Interviewer: The target is the disease resistance protein RPM1 from Vigna: MDSLKGALGGNPCLRSLWIGKMDAECFPNEGLLPLSLTSLAISHCRNLKELDYKGLHQLSSLKTLSLCLCSNLQCLPEEGLPKSVSYLEIGECPLLKERCQKEGGKDWKKIAHIVTVKIW

The starting minibinder is: QEHVYIVPEYYEFAKKHPKFEKKFAKKNKKMDKIFKKNGFFGSKSKEFNKLDDEMQALYDEVLKSQ

The two are predicted to dock like this:
Amino acid sequence: MDSLKGALGGNPCLRSLWIGKMDAECFPNEGLLPLSLTSLAISHCRNLKELDYKGLHQLSSLKTLSLCLCSNLQCLPEEGLPKSVSYLEIGECPLLKERCQKEGGKDWKKIAHIVTVKIW
Amino acid sequence: QEHVYIVPEYYEFAKKHPKFEKKFAKKNKKMDKIFKKNGFFGSKSKEFNKLDDEMQALYDEVLKSQ
């Protein structure tokens, strides 16, 4: 996490962040991501099991969330996603895909209000 | 820079390997240009994955040269 803080700390104008191949099991830590962020993409994070709502809830400008190729990502936060999110993409995340199915998915209620949802 | 591509493992590696750092920074700038040109984020995951593969190959090459 210290290395990621270093990579982010020198860019106060950051709007879009794509993070790949991160080894963390839970992401993001509280206060890690800049409040200016409007788009977040997480891909190829094979050890990522859960998203940390404490690290997400203050991102009131976040519009776009993309989660791709995160094979062990089990569920969305119990508290849901920031209300500002209007575009959600879930690609090749088999566990999360199952949880987000409209019929019977335990996490559907957390995304049913989102304007654009793409699951593949 | 408003649009950034980060791989934490490459970031730490770059601190110790100036050749890799320069090439990674160049790929990161290319990523930023792609975002600015297309105006769209989520549907470009294939393009970012291809860039990841290119960086992994470079990373492996530098490791072997040590």
């Amino acid at each position: 996490m210290d290395s990621l803080k270093g990579a982010l700390g020198g860019n106060p104008c950051l709007r879009s962040l794509w993070i790949g191949k991160m080894d963390a099991e839970c992401f993001p830590n509280e206060g890690l991501l800049p409040l200016s962020l409007t788009s977040l993409a997480i891909s190829h994070c094979r050890n990522l099991k859960e998203l940390d709502y404490k690290g997400l809830h203050q991102l009131s400008s976040l519009k776009t969330l993309s989660l791709c190729l995160c094979s062990n990502l089990q569920c969305l936060p119990e508290e849901g996603l920031p209300k500002s999110v209007s575009y959600l993409e879930i690609g090749e995340c088999p566990l999360l895909k199952e949880r987000c199915q409209k019929e019977g998915g335990k996490d559907w209620k957390k995304i049913a209000h989102i304007v654009t949802v793409k699951i593949w | 820079q408003e649009h950034v591509y980060i791989v934490p493992e490459y970031y730490e590696f770059a601190k110790k390997h100036p050749k890799f750092e320069k090439k990674f920074a160049k790929k990161n700038k290319k990523m930023d240009k792609i975002f600015k040109k297309n105006g769209f984020f989520g549907s470009k995951s294939k393009e970012f994955n291809k860039l990841d593969d290119e960086m992994q190959a470079l990373y492996d090459e530098v490791l072997k040269s040590q």

Designer: All the structures and binding effects we discuss are computed, not measured.

Interviewer: The binder's F48, in its fourth helix, rests against target W18. What does F48->I do to affinity?

Designer: Nothing meaningful; predicted affinity holds steady. Isoleucine still reaches target W18, so an aromatic ring seems unnecessary here. The starting design remains the current lead.

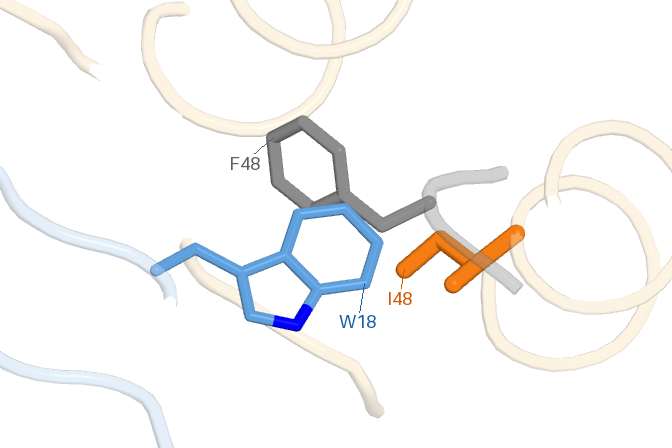
F48->I beside target W18, with the old side chain gray, the new one orange and the target blue. These views use one predicted model apiece and draw its polar contacts as dashes; the description keeps to bonds found in a majority of the models.

Interviewer: The binder's loop residue E2 pairs its backbone with target R15 and S16, and Y10, in its first helix, hydrogen-bonds to target K21. How would it fare with E2->L and Y10->Q?

Designer: Likely worse than the current lead. No reliable binding arrangement emerges, so contacts cannot tell us which change is responsible.

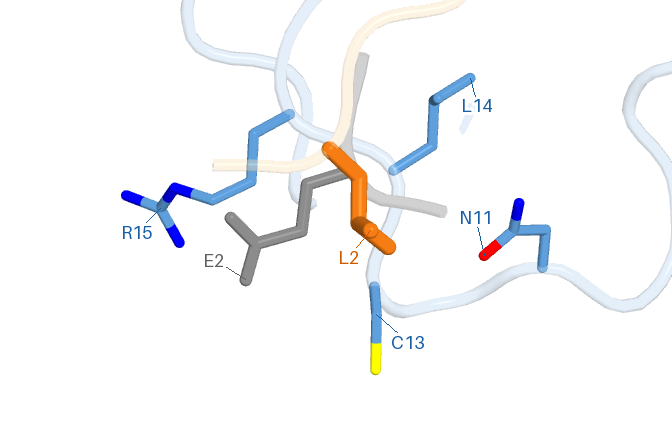
E2->L with target N11, C13, L14 and R15.

Interviewer: Binder P8, in the first helix, touches target M22, while binder S45 and N49 have no consistent partner. Do P8->A, S45->W and N49->E help or hurt?

Designer: They hurt predicted binding, and the variant's placement is uncertain. Losing proline's rigidity could matter, but none of the changes is isolated.

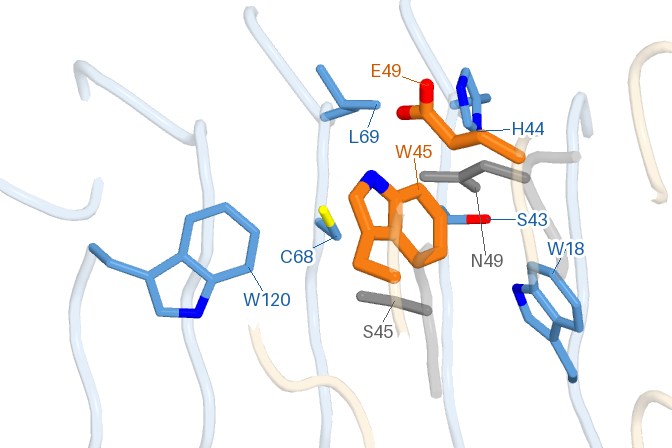
S45->W and N49->E with target W18, S43, H44, C68, L69 and W120.

Interviewer: V4, on the binder's strand, lies against target L14 and L17 and pairs its backbone with target S16 and W18. Does V4->Q bring stronger binding?

Designer: Yes, far stronger binding is predicted, and this becomes the current lead. Glutamine keeps the strand pairing and adds a hydrogen bond to the backbone of target A7. Its amide probably anchors the strand in a way valine cannot. Elsewhere, binder F35 gains target L17, and binder F40 leaves target Y87 and meets target S39 and L40.

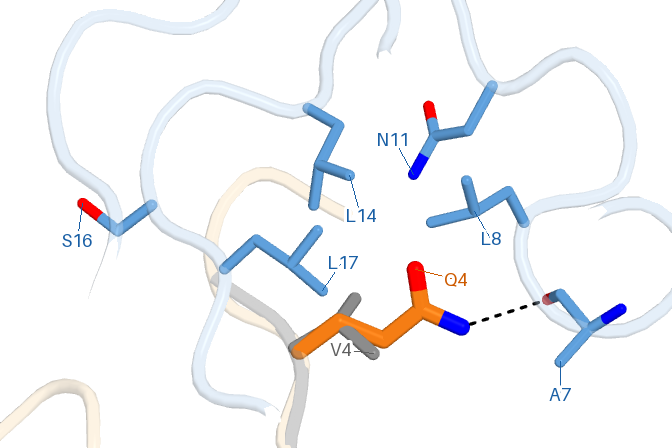
V4->Q among target A7, L8, N11, L14, S16 and L17.

Interviewer: Binder Q4 now bonds to target A7, and binder Y5 leans on target W18. F40, in the binder's third helix, nestles among target W18, S39, L40, A41, T64 and S66. What do Q4->V, Y5->F and F40->K do to affinity?

Designer: They lower it sharply in the prediction, and the binder shifts. Valine returns to target L14 and L17 without the side-chain bond, phenylalanine keeps target W18, and lysine only grazes target Y87. Losing either the amide or the F40 ring could be costly.

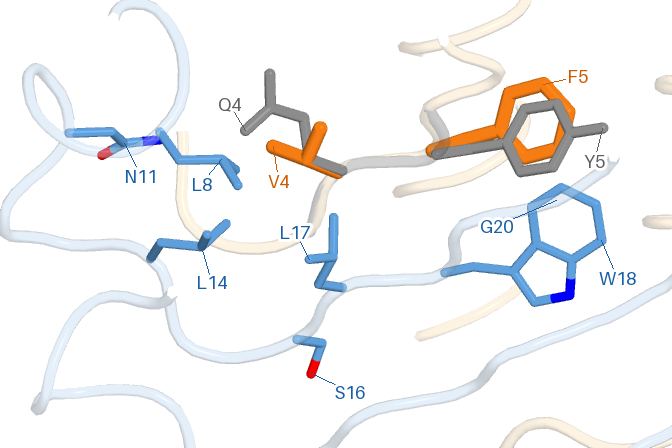
Q4->V and Y5->F with target L8, N11, L14, S16, L17, W18 and G20.

Interviewer: Were the binder to carry only F40->L, in that patch around target W18 and A41, how would it fare?

Designer: Likely far worse than the current lead. Leucine loses the patch and merely brushes target E89. Hydrophobicity alone seems insufficient; a broad, flat ring probably covers these target strands better.

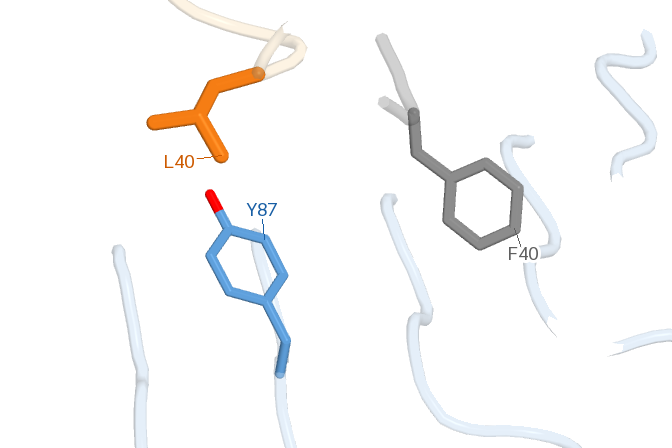
F40->L with target Y87, the old binder overlaid on the new pose.

Interviewer: Q1, at the binder's tip, makes a backbone hydrogen bond to target N11. Does Q1->L help or hurt?

Designer: It is predicted to hurt. The bond survives, so the contacts don't explain the loss. A greasy side chain may simply be ill suited to this chain end.

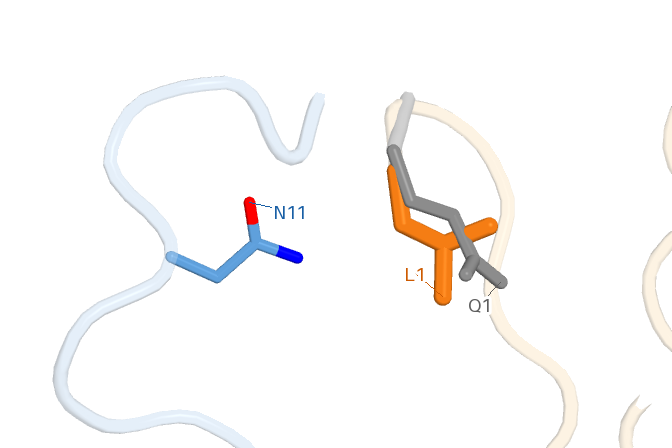
Q1->L beside target N11.

Interviewer: Binder E2 pairs with target R15 and S16. In the binder's first and fourth helices, E12 touches target S3 and D52 forms a salt bridge with target K21. Do E2->F, E12->D and D52->S strengthen binding?

Designer: No, modelled binding weakens greatly. Phenylalanine keeps the pairing and lies against target C13 and R15, but aspartate hardly reaches target M1 and S3, and serine loses the salt bridge. Binder I6 also slips off target L8 and L17. The missing charge pair is one plausible cause among several.

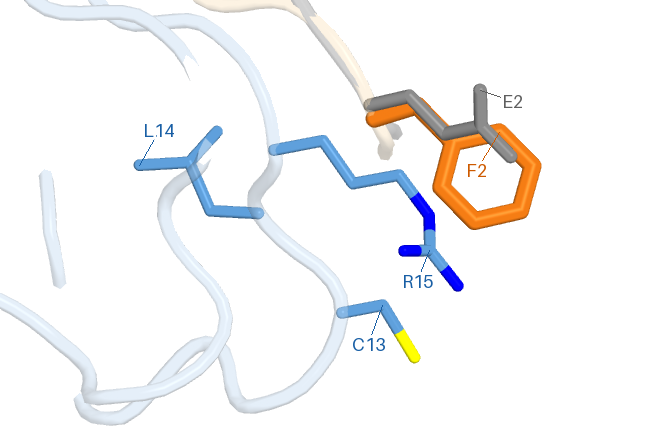
E2->F with target C13, L14 and R15.

Interviewer: With binder Q1 bonded to target N11 and binder Y5 against target W18, what do Q1->T and Y5->W do to affinity?

Designer: They lower predicted affinity substantially. Both contacts persist, but binder P8 loses target I19 and M22, and binder F35 loses target L17. The bulkier tryptophan may unsettle the surrounding fit, though threonine could contribute.

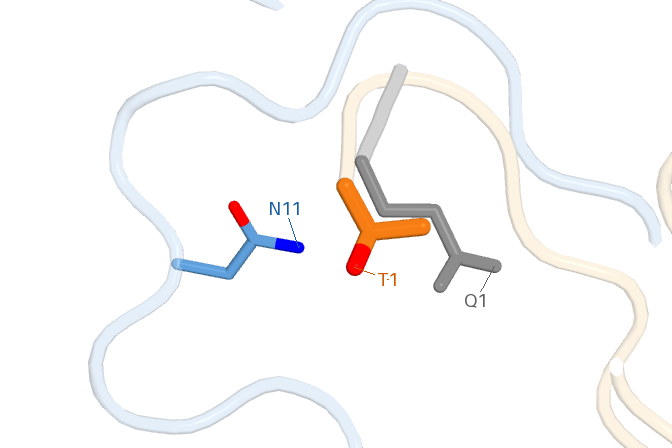
Q1->T beside target N11.

Interviewer: Binder Q4 bonds to the backbone of target A7, and binder F48 meets target W18. How would a variant with Q4->F and F48->V fare?

Designer: Likely much worse than the current lead. Phenylalanine touches target A7 and L17 but cannot make the amide's hydrogen bond, and binder I6 loses target L8 and L17. Valine still meets target W18. I suspect position 4, although the changes aren't separated.

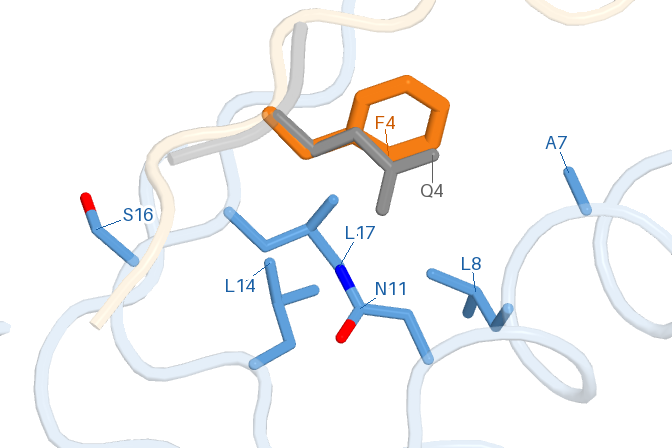
Q4->F among target A7, L8, N11, L14, S16 and L17.

Interviewer: H3, on the binder's strand, rests on target S16, and the binder's own S43, in its third helix, skims target W18. Do H3->Y and S43->R help or hurt?

Designer: They help predicted binding, and both join the current lead. Tyrosine stays on target S16, while arginine lies against target W18 and forms a salt bridge with target E89. Binder F40 trades target S39 and L40 for target S43 and C68. Arginine's long stem and charged tip plausibly suit a ring with an acid nearby, but tyrosine may share the credit.

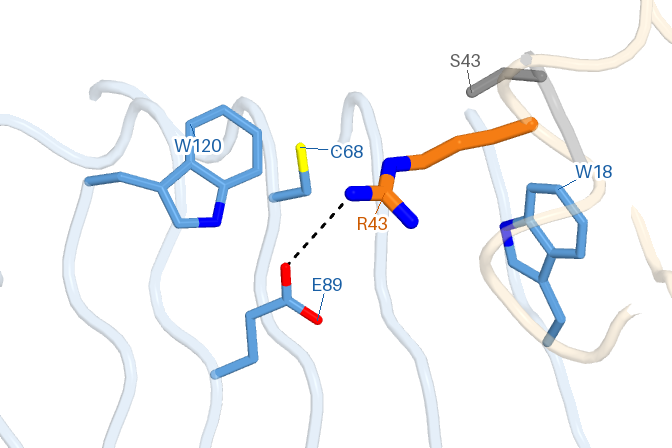
Binder S43->R with target W18, C68, E89 and W120.

Interviewer: In this lead, binder Q4 hydrogen-bonds to target A7 and N11, and binder Y5 still touches target W18. Do Q4->V and Y5->F bring stronger binding?

Designer: No, computed binding is far weaker, with no dependable placement. Binder F40 is kept this time, so this pair is damaging by itself. Losing the amide is the likelier cause, though tyrosine's hydroxyl could also matter.

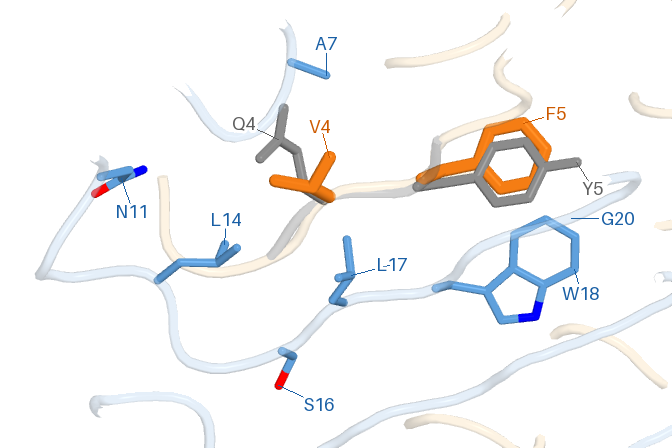
Q4->V and Y5->F with target A7, N11, L14, S16, L17, W18 and G20.

Interviewer: Back at binder Q1 and its backbone bond to target N11, what does Q1->S do to affinity?

Designer: Predicted affinity is about the same, and the lead keeps glutamine. Serine makes the same bond. Since leucine fares worse, polarity may matter more than length here.

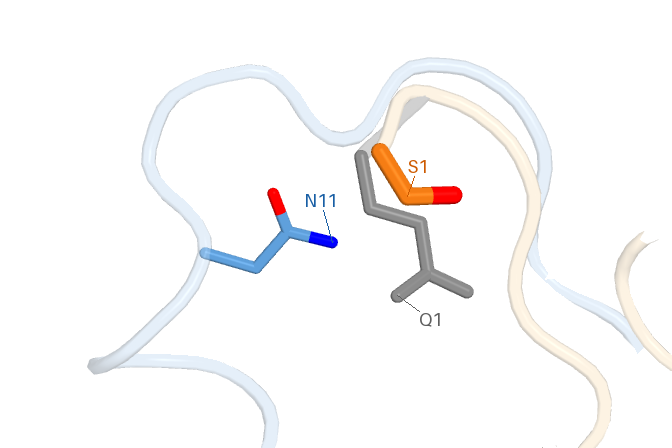
Q1->S beside target N11.

Interviewer: V7, in the loop after the binder's strand, sits against target K21. Were the binder to carry V7->F, how would it fare?

Designer: Likely far worse than the current lead. There is no trustworthy arrangement to inspect, but a large ring may not fit where the strand turns into the first helix.

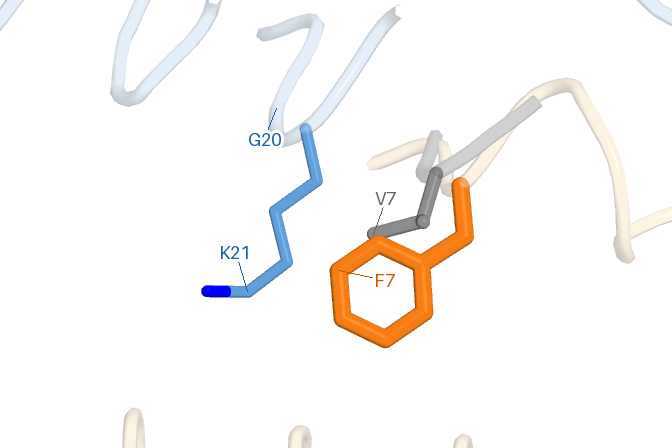
V7->F with target G20 and K21.

Interviewer: G39, in the loop just before binder F40, makes only glancing contact with target W18. Does G39->I help or hurt?

Designer: It hurts, by the prediction. Isoleucine finds no lasting partner, and binder F40 loses target S43 and C68. Glycine's flexibility probably helps position the neighboring ring.

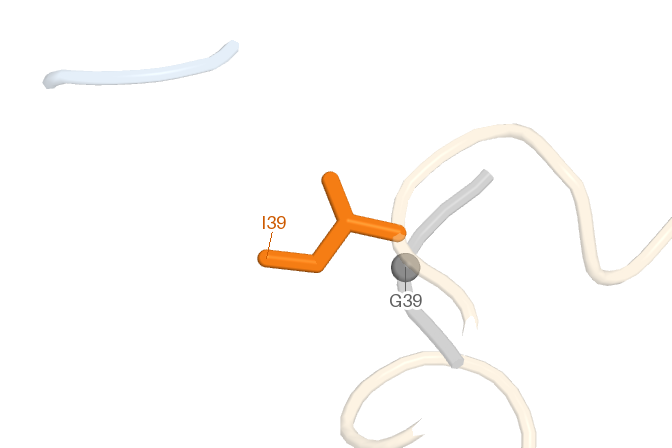
G39->I, with no target residue near enough to draw.

Interviewer: K15, in the binder's first helix, just brushes target D2, and K27, in its second, has no stable target contact. Do K15->Q and K27->L strengthen binding?

Designer: No, expected binding roughly matches the current lead, so neither is kept. Neither new residue engages the target, which probably explains the tolerance. The hydrogen bond from binder Q56 to target K21 disappears at little apparent cost.

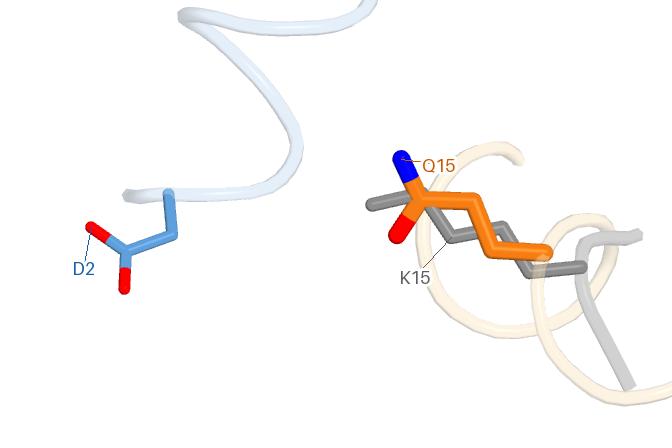
K15->Q with target D2.

Interviewer: The lead retains that bond from Q56, in its fourth helix, to target K21. What does Q56->E do to affinity?

Designer: It lowers predicted affinity steeply. Glutamate does form a salt bridge with target K21, but binder F35 loses target L17, and binder F40 loses target W18 and S43. The new attraction may draw the binder away from more valuable aromatic packing.

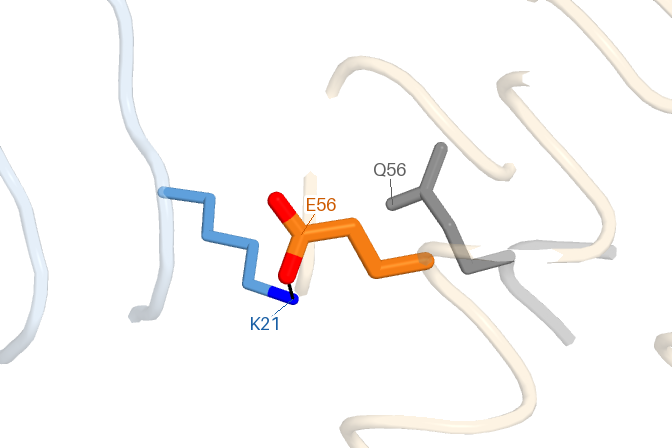
Q56->E beside target K21.

Interviewer: In the binder's first helix, E9 grazes target S3 and Y10 hydrogen-bonds to target K21. In its third, G42 scarcely reaches target W18. How would it fare with E9->Q, Y10->W and G42->A?

Designer: Likely better than the current lead, and all three are carried forward. Glutamine hydrogen-bonds to the backbone of target K21, tryptophan rests against that lysine, and alanine meets target W18. A backbone anchor, a broader ring and a gap-filling methyl could each contribute, but their shares are unknown.

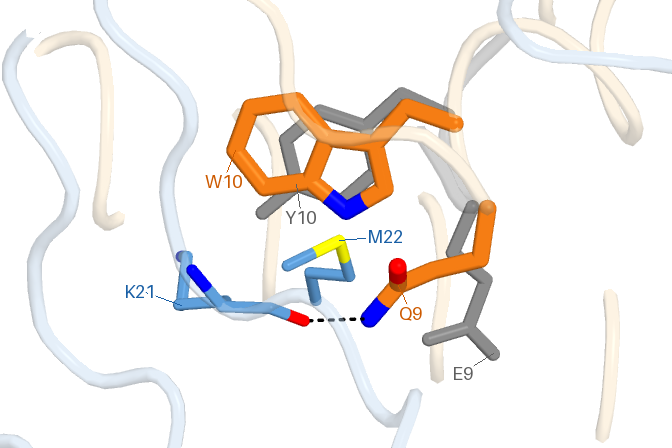
E9->Q and Y10->W with target K21 and M22.

Interviewer: Which design comes out best overall?

Designer: The one carrying H3->Y, V4->Q, E9->Q, Y10->W, G42->A and S43->R. It has a confidently modelled interface and is predicted to bind far better than the start.

Its sequence is: QEYQYIVPQWYEFAKKHPKFEKKFAKKNKKMDKIFKKNGFFARKSKEFNKLDDEMQALYDEVLKSQ

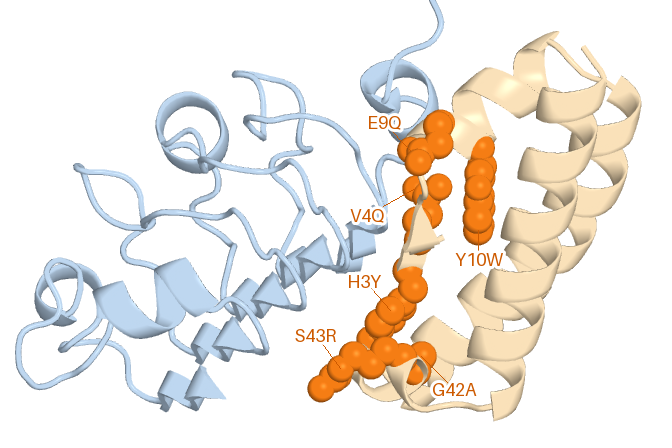
The whole final complex, with the target pale blue, the binder pale orange and side chains that differ from the start as orange spheres.

Interviewer: So what does this target want from a binder?

Designer: The predictions favor a strand that pairs, through binder positions 2, 4 and 6, with the target backbone between R15 and G20. Glutamine at binder position 4 gives the clearest single gain, apparently through side-chain hydrogen bonding, with target N11 as its partner in the final design. Binder I6 supplies hydrophobic contact with target L4, L8, L17 and I19.

They also favor surrounding target W18 with binder Y5, F35, F40, A42, R43 and F48. Position 40 appears to need its ring, whereas 48 accepts isoleucine, and the arginine also pairs with target E89. Around target K21, the favored binder offers packing from V7 and W10, hydrogen bonds from Q9 and Q56, and a negative charge from D52.

On the binder, the predictions argue against leucine at 1 or 40, a bulky ring at 7, isoleucine in place of G39, and a hydrophobic residue at 4. They also disfavor glutamate at 56, where an added salt bridge comes with a loss of aromatic packing.